The target is the Type I restriction enzyme R protein N-terminal domain-containing protein, from Bacteria.

Target sequence: MTLSTEDQVRDYAKEILGFDEIEENINQGTGQITTFNQLGFKEYSDKPDGWYLPKNMNDVAIILETKSEERDISKQIFIDELIKNIDIISSKYKKTIGILYNGKEIAIYKNKELIRVANKLQHMQ

Starting nanobody binder (both chains numbered sequentially): QLQLVESGGGLVQAGGSMRLSCAASRNIEIAGMGWHRQAPGKQRELVAKILLDLESYADSVKGRFTISRDNTKNTVYLQMNSLKVEDTAVYYCAAGALLTYFKYWGQGTQVTVSS

Every structure and binding outcome here is a computed prediction, not a measurement.

## Mutant 1

Would ordering L52I+S56P give me a better binder than the starting design?

Prediction: No, a worse one. Originally, binder L52 rests against target I97 and I115, and binder S56 hydrogen-bonds to target D59. Proline lacks serine's hydroxyl, which may matter, but the mutant cannot be placed reliably. The starting sequence remains the working design.

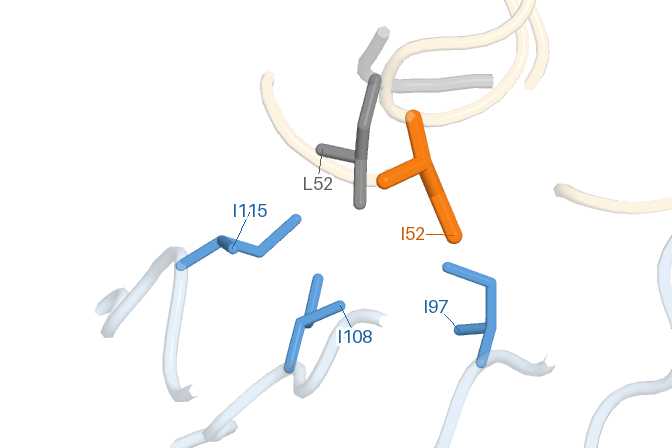
L52I is shown with the old side chain gray, the new one orange, and target I97, I108 and I115 blue. These views use one predicted model apiece and draw its polar contacts as dashes; the text follows the consensus of the predictions, so the two can differ.

## Mutant 2

What does D53K+L54F do to the binder's affinity?

Prediction: It lowers it. Binder D53 forms a salt bridge with target K110, while binder L54 touches target V60, I97 and K110. Lysine would put two positive charges together, a plausible penalty, though the new pose is too uncertain to confirm it.

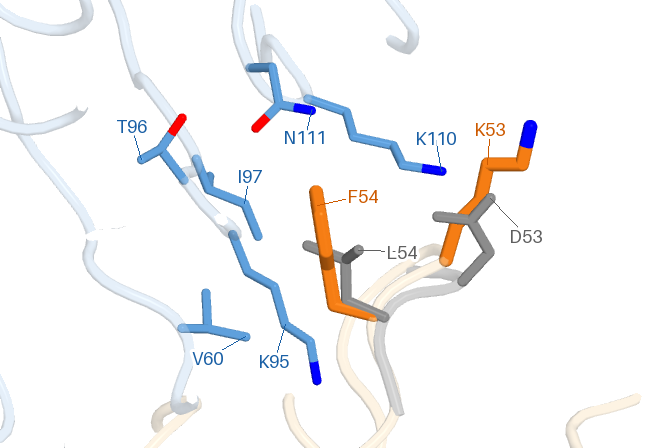
D53K+L54F is overlaid on the earlier pose, beside target V60, I97 and K110.

## Mutant 3

True or false: compared with the working design, L54N+T100S changes binding very little.

Prediction: False; binding deteriorates. No dependable pose emerges. Polar asparagine probably suits target V60 and I97 less well than leucine. Serine could keep binder T100's hydrogen bond to the target L17 backbone, but offers less surface to target Y52.

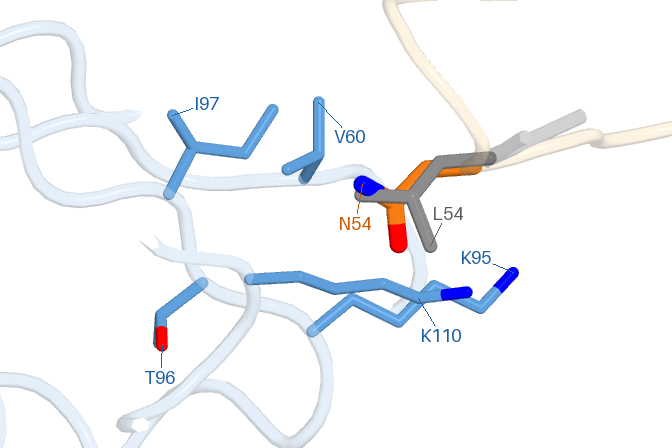
L54N is shown with target V60, I97 and K110.

## Mutant 4

In the model, does Y101G tighten or loosen the complex?

Prediction: It loosens it. Binder Y101 lies against target E21, and glycine removes its ring. The loop may need that support in its present form, but the mutant's placement is too uncertain to tell.

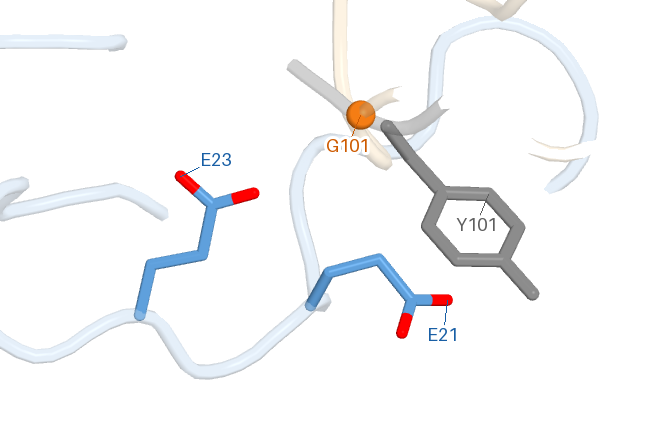
Y101G is overlaid on the earlier pose, near target E21 and E23.

## Mutant 5

Would ordering L54F+L99A give me a better binder than I have now?

Prediction: Yes, a better one. Binder F54 keeps leucine's contacts and adds target K95. Binder L99 touched target V60 and bonded through its backbone to target Y52. A99 instead nestles against target G18, F19 and Y52 and hydrogen-bonds backbone to backbone with target L17, while binder T100 loses its bond there. The smaller side chain may let the loop approach closely. Both substitutions enter the working design.

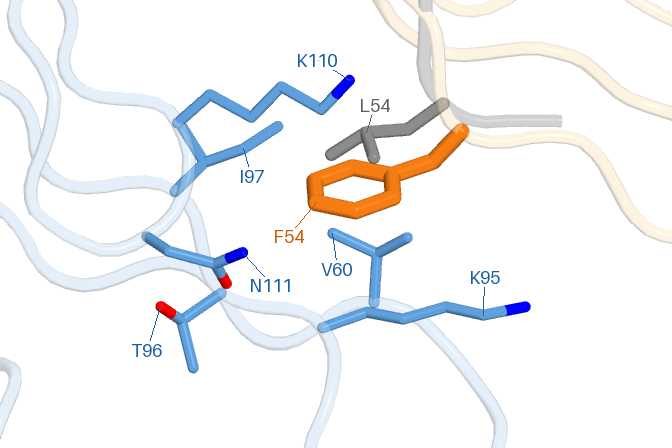
L54F is shown among target V60, K95, I97 and K110.

## Mutant 6

What does L52I+A99P do to affinity?

Prediction: It lowers it. Binder I52 keeps target I97 and trades I115 for I108. Proline has no amide hydrogen to donate, and binder P99 loses the backbone bond to target L17, retaining only target Y52. The salt bridge from binder K49 to target D59 also disappears. Either loss could contribute.

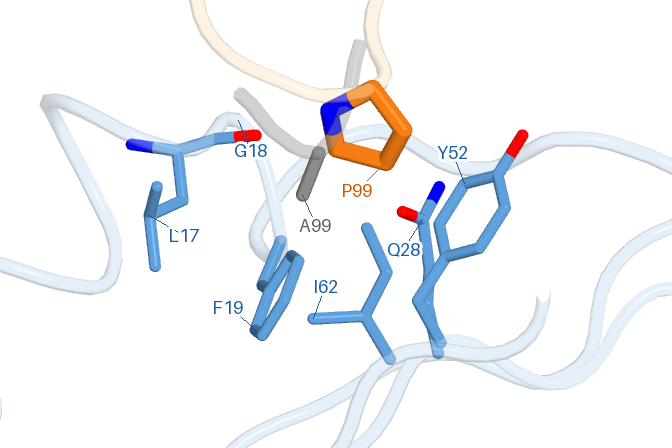
A99P is shown with target L17, G18, F19 and Y52.

## Mutant 7

True or false: E29K+A99S changes binding very little.

Prediction: False; binding deteriorates sharply. Reversing binder E29's charge removes its salt bridge with target R116, which lysine would tend to repel. Binder S99 still hydrogen-bonds to the target L17 backbone but loses alanine's snug fit against target G18, F19 and Y52. The two effects cannot be separated.

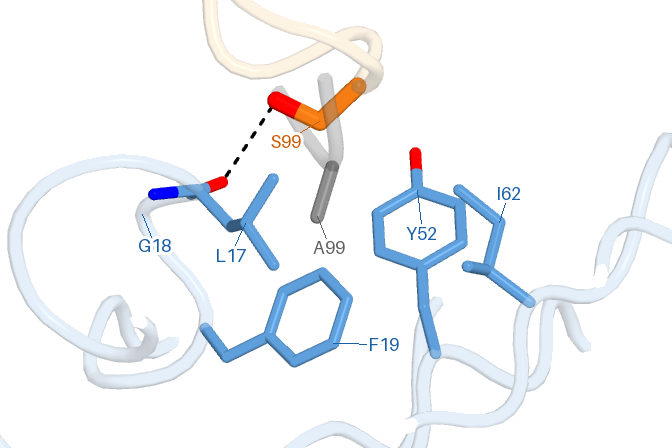
A99S is shown with target L17, G18, F19 and Y52.

## Mutant 8

In the model, does F54E+L98H tighten or loosen the complex?

Prediction: It loosens it greatly. Binder F54 covers target V60 and I97, and binder L98 meets target L17 and I99. Charged or polar replacements probably suit these hydrophobic patches poorly, although no trustworthy pose shows where they would sit.

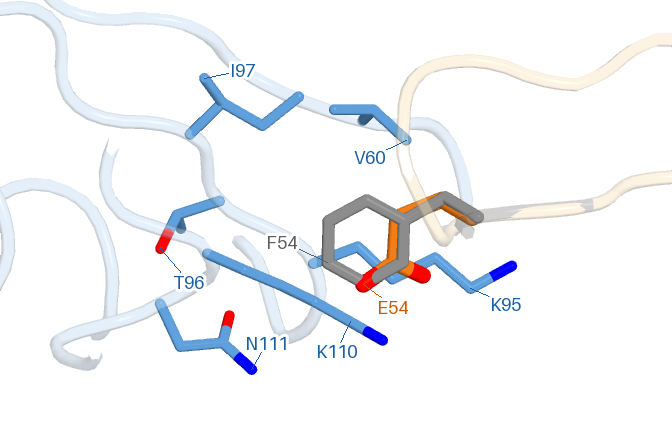
F54E is overlaid on the earlier pose, among target V60, K95, I97 and K110.

## Mutant 9

Would ordering K49H give me a better binder?

Prediction: No, a far worse one. Binder K49 forms a salt bridge with target D59. Histidine is shorter and mostly uncharged, and the mutant finds no convincing placement. Because this substitution stands alone, it suggests that lysine's reach and charge matter.

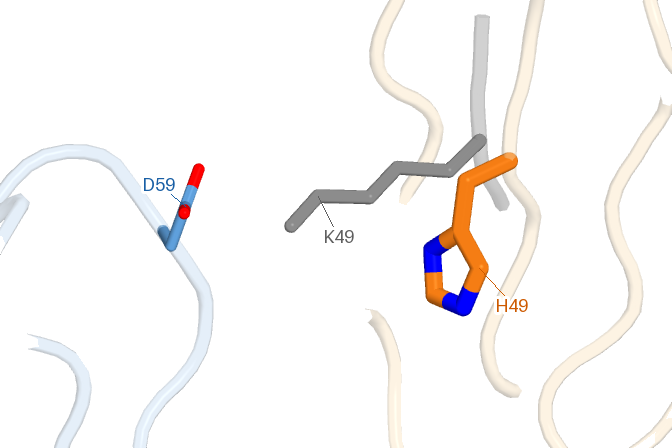
K49H is shown with target D59.

## Mutant 10

What does A97K+Y101G do to affinity?

Prediction: It raises it. Binder K97 keeps alanine's contact with target L17 and adds a hydrogen bond to the target E15 backbone. Binder position 101 now bonds to target E23 through its backbone, before and after the change, which may explain why glycine is tolerated here but not in mutant 4. Binder A99 gains a backbone bond to target F19, while binder D53 loses its salt bridge. Both substitutions are kept.

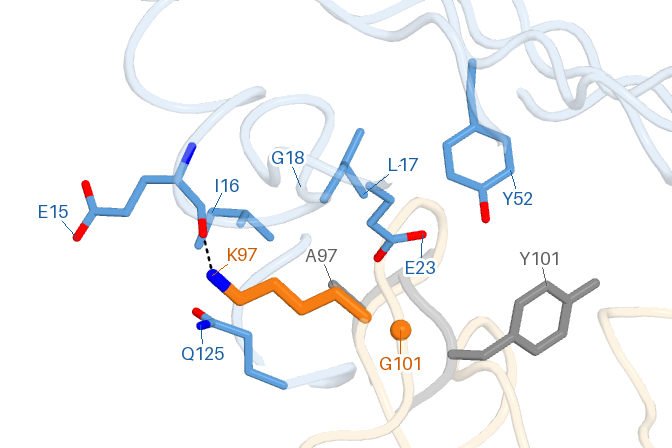
A97K+Y101G is shown with target E15, L17 and E23.

## Mutant 11

True or false: G32R changes binding very little.

Prediction: False; binding improves. Binder G32, in CDR1, makes no lasting contact, whereas arginine lies against target Y52 and hydrogen-bonds to it. The long side chain apparently spans an unused gap. Binder A99 also swaps its backbone bond with target F19 for one with target Q28. G32R joins the working design.

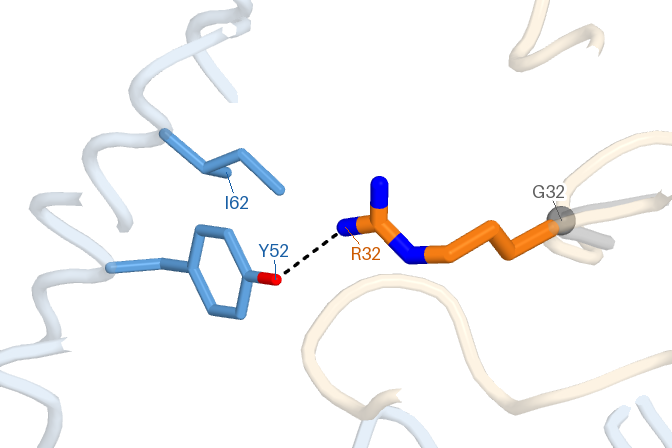
G32R is shown with target Y52 and I62.

## Mutant 12

In the model, does R26V+G96H+A99L tighten or loosen the complex?

Prediction: It loosens it greatly. Binder V26 loses arginine's contact with target M124, while binder H96 newly reaches target E15 and I16. The binder shifts, and its residue 99 leaves the site around target L17 for target Y101, I106 and H123. Leucine may be too bulky for alanine's niche, though all three substitutions could contribute.

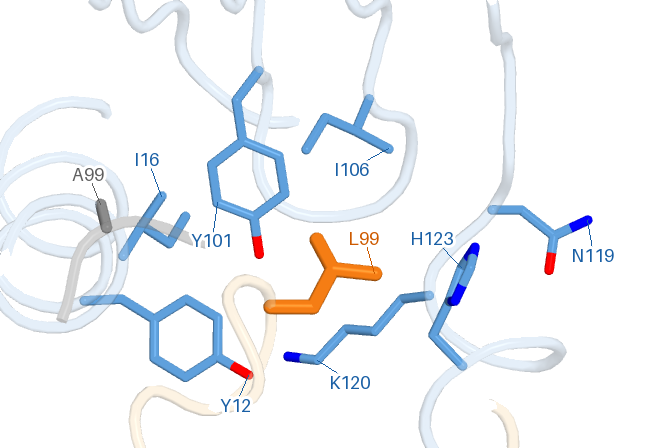
A99L is shown near target Y101, I106 and H123, with the old binder overlaid on the new pose.

## Mutant 13

Would ordering F54V+K97I give me a better binder?

Prediction: No, a far worse one. Binder V54 no longer reaches target T96, I97 or K110, and binder I97 cannot make lysine's hydrogen bond to target E15. The binder moves, and its E29 parts from target R116. Both shortened side chains may have served as anchors.

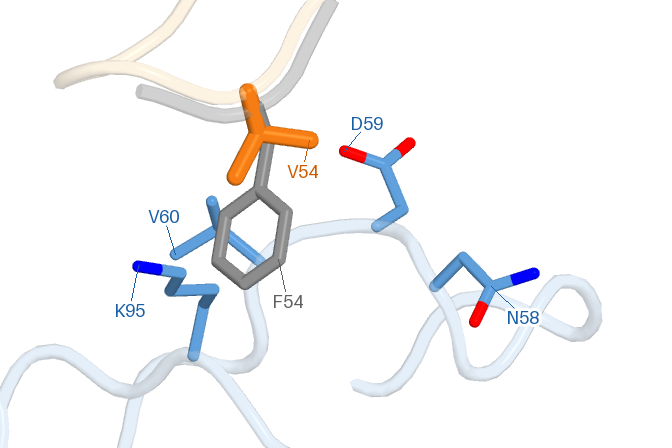
F54V is shown near target D59, V60 and K95, with the old binder overlaid on the new pose.

## Mutant 14

What does A31Y+F54Y+Y104L do to affinity?

Prediction: Nothing meaningful; it holds steady. Binder Y54 preserves the ring's contacts and adds hydrogen bonds to target N111 and the target T96 backbone, perhaps only repaying the cost of shedding water. Binder positions 31 and 104 make little contact before or after. The working design is unchanged.

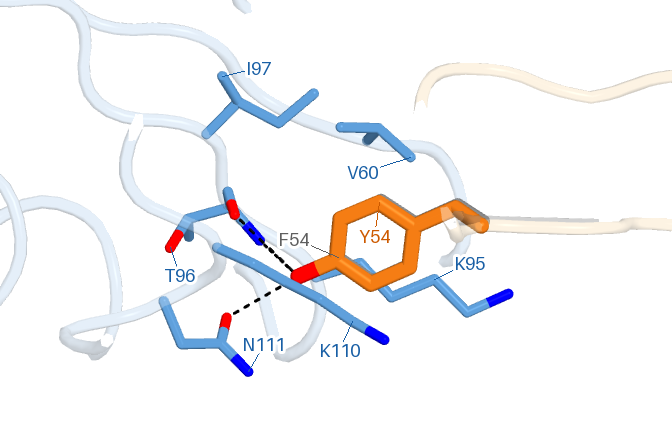
F54Y is shown with target T96, I97, K110 and N111.

## Mutant 15

True or false: I30L+D53P+T100G changes binding very little.

Prediction: False; binding improves. Binder L30 settles against target I108, which isoleucine only grazed. Binder P53 keeps target K110 and adds target I115. Binder G100 gives up threonine's packing with target G18 and E21, while the neighboring binder G101 gains a backbone bond to E21. Better hydrophobic contact and a freer loop may both help. All three substitutions are kept.

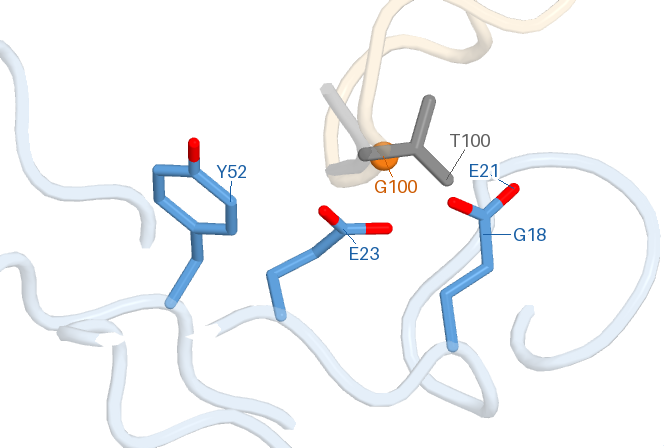
T100G is shown with target G18, E21, E23 and Y52.

## Mutant 16

In the model, does L52Y+G100D tighten or loosen the complex?

Prediction: It loosens it. Tyrosine at binder position 52 exchanges leucine's contacts with target I97 and I108 for I115. Where glycine made only glancing contact, binder D100 brings a negative charge near target E21 and E23. Both repulsion and lost packing are plausible causes.

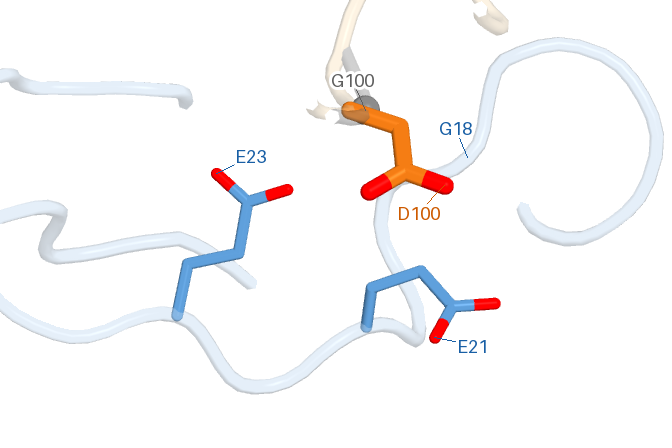
G100D is shown with target G18, E21 and E23.

## Mutant 17

Would ordering N27H+L51W+F54W give me a better binder?

Prediction: No, a far worse one. Binder H27 weakens the contact with target Q122. Yet binder W51 extends from target I97 to Y52, V60 and I62, and binder W54 keeps most of phenylalanine's partners while adding target N111. These contacts do not explain so large a decline.

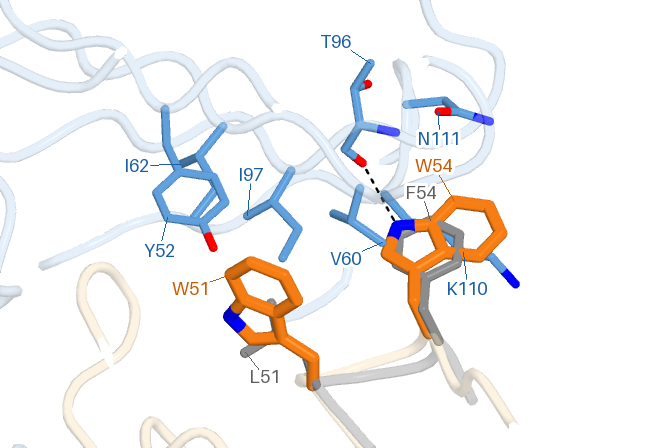
L51W+F54W is shown with target Y52, V60, I97 and N111.

## Mutant 18

What does A31Y+A99Y+G101R do to affinity?

Prediction: It lowers it greatly. Binder Y31 only brushes target M124, which alanine sat against. Binder Y99 keeps its backbone bonds and adds target W51 and I62, and binder R101 adds target I22 and E23. However, binder L98 loses target I62 and binder F54 loses target T96, so the added bulk may disturb existing packing.

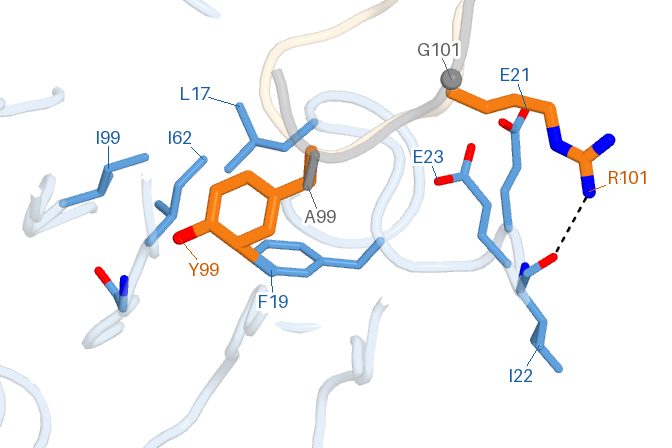
A99Y+G101R is shown with target L17, F19, E23 and I62.

## Mutant 19

True or false: P53V+A99V changes binding very little.

Prediction: False; binding deteriorates sharply. Binder V53 loses proline's contact with target I115. Binder V99 loses the backbone bond to target Q28 and touches target I62, which binder L98 relinquishes. Even modest branching may crowd this site, though P53V could share the responsibility.

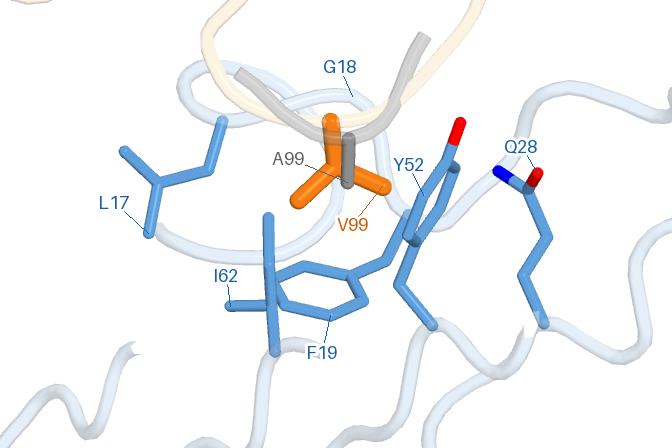
A99V is shown with target L17, Q28, Y52 and I62.

## What the target favors

Mutant 15 is the best design overall and is predicted to bind far better than the start. It carries I30L+G32R+D53P+L54F+A97K+L99A+T100G+Y101G.

Final sequence: QLQLVESGGGLVQAGGSMRLSCAASRNIELARMGWHRQAPGKQRELVAKILLPFESYADSVKGRFTISRDNTKNTVYLQMNSLKVEDTAVYYCAAGKLAGGFKYWGQGTQVTVSS

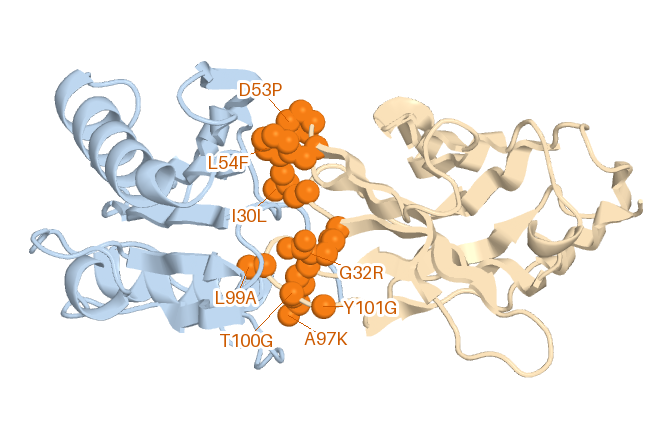
The final complex shows the target in pale blue and the binder in pale orange, with changed side chains as orange spheres.

In CDR3, the predictions favor a loop that lies close to the target backbone. Binder K97 bonds to target E15, while hydrophobic L98 and small A99 both bond to target L17, followed by binder glycines at 100 and 101.

In CDR2, they favor nonpolar L51, L52 and P53 over target I97, I108 and I115, with phenylalanine or tyrosine at binder position 54 and positive K49 opposite target D59. In CDR1, they favor acidic E29 facing target R116, L30 against target I108, and long R32 reaching target Y52.

The predictions discourage replacing binder A99 or K49, reversing the charge at binder 29, placing small or charged residues at binder 54, and bringing an acid near target E21 and E23. Extra contacts from bulky rings do not ensure a predicted gain. Support is most direct for binder K49 and R32, whose positions were changed alone; most other preferences are inferred from combined substitutions.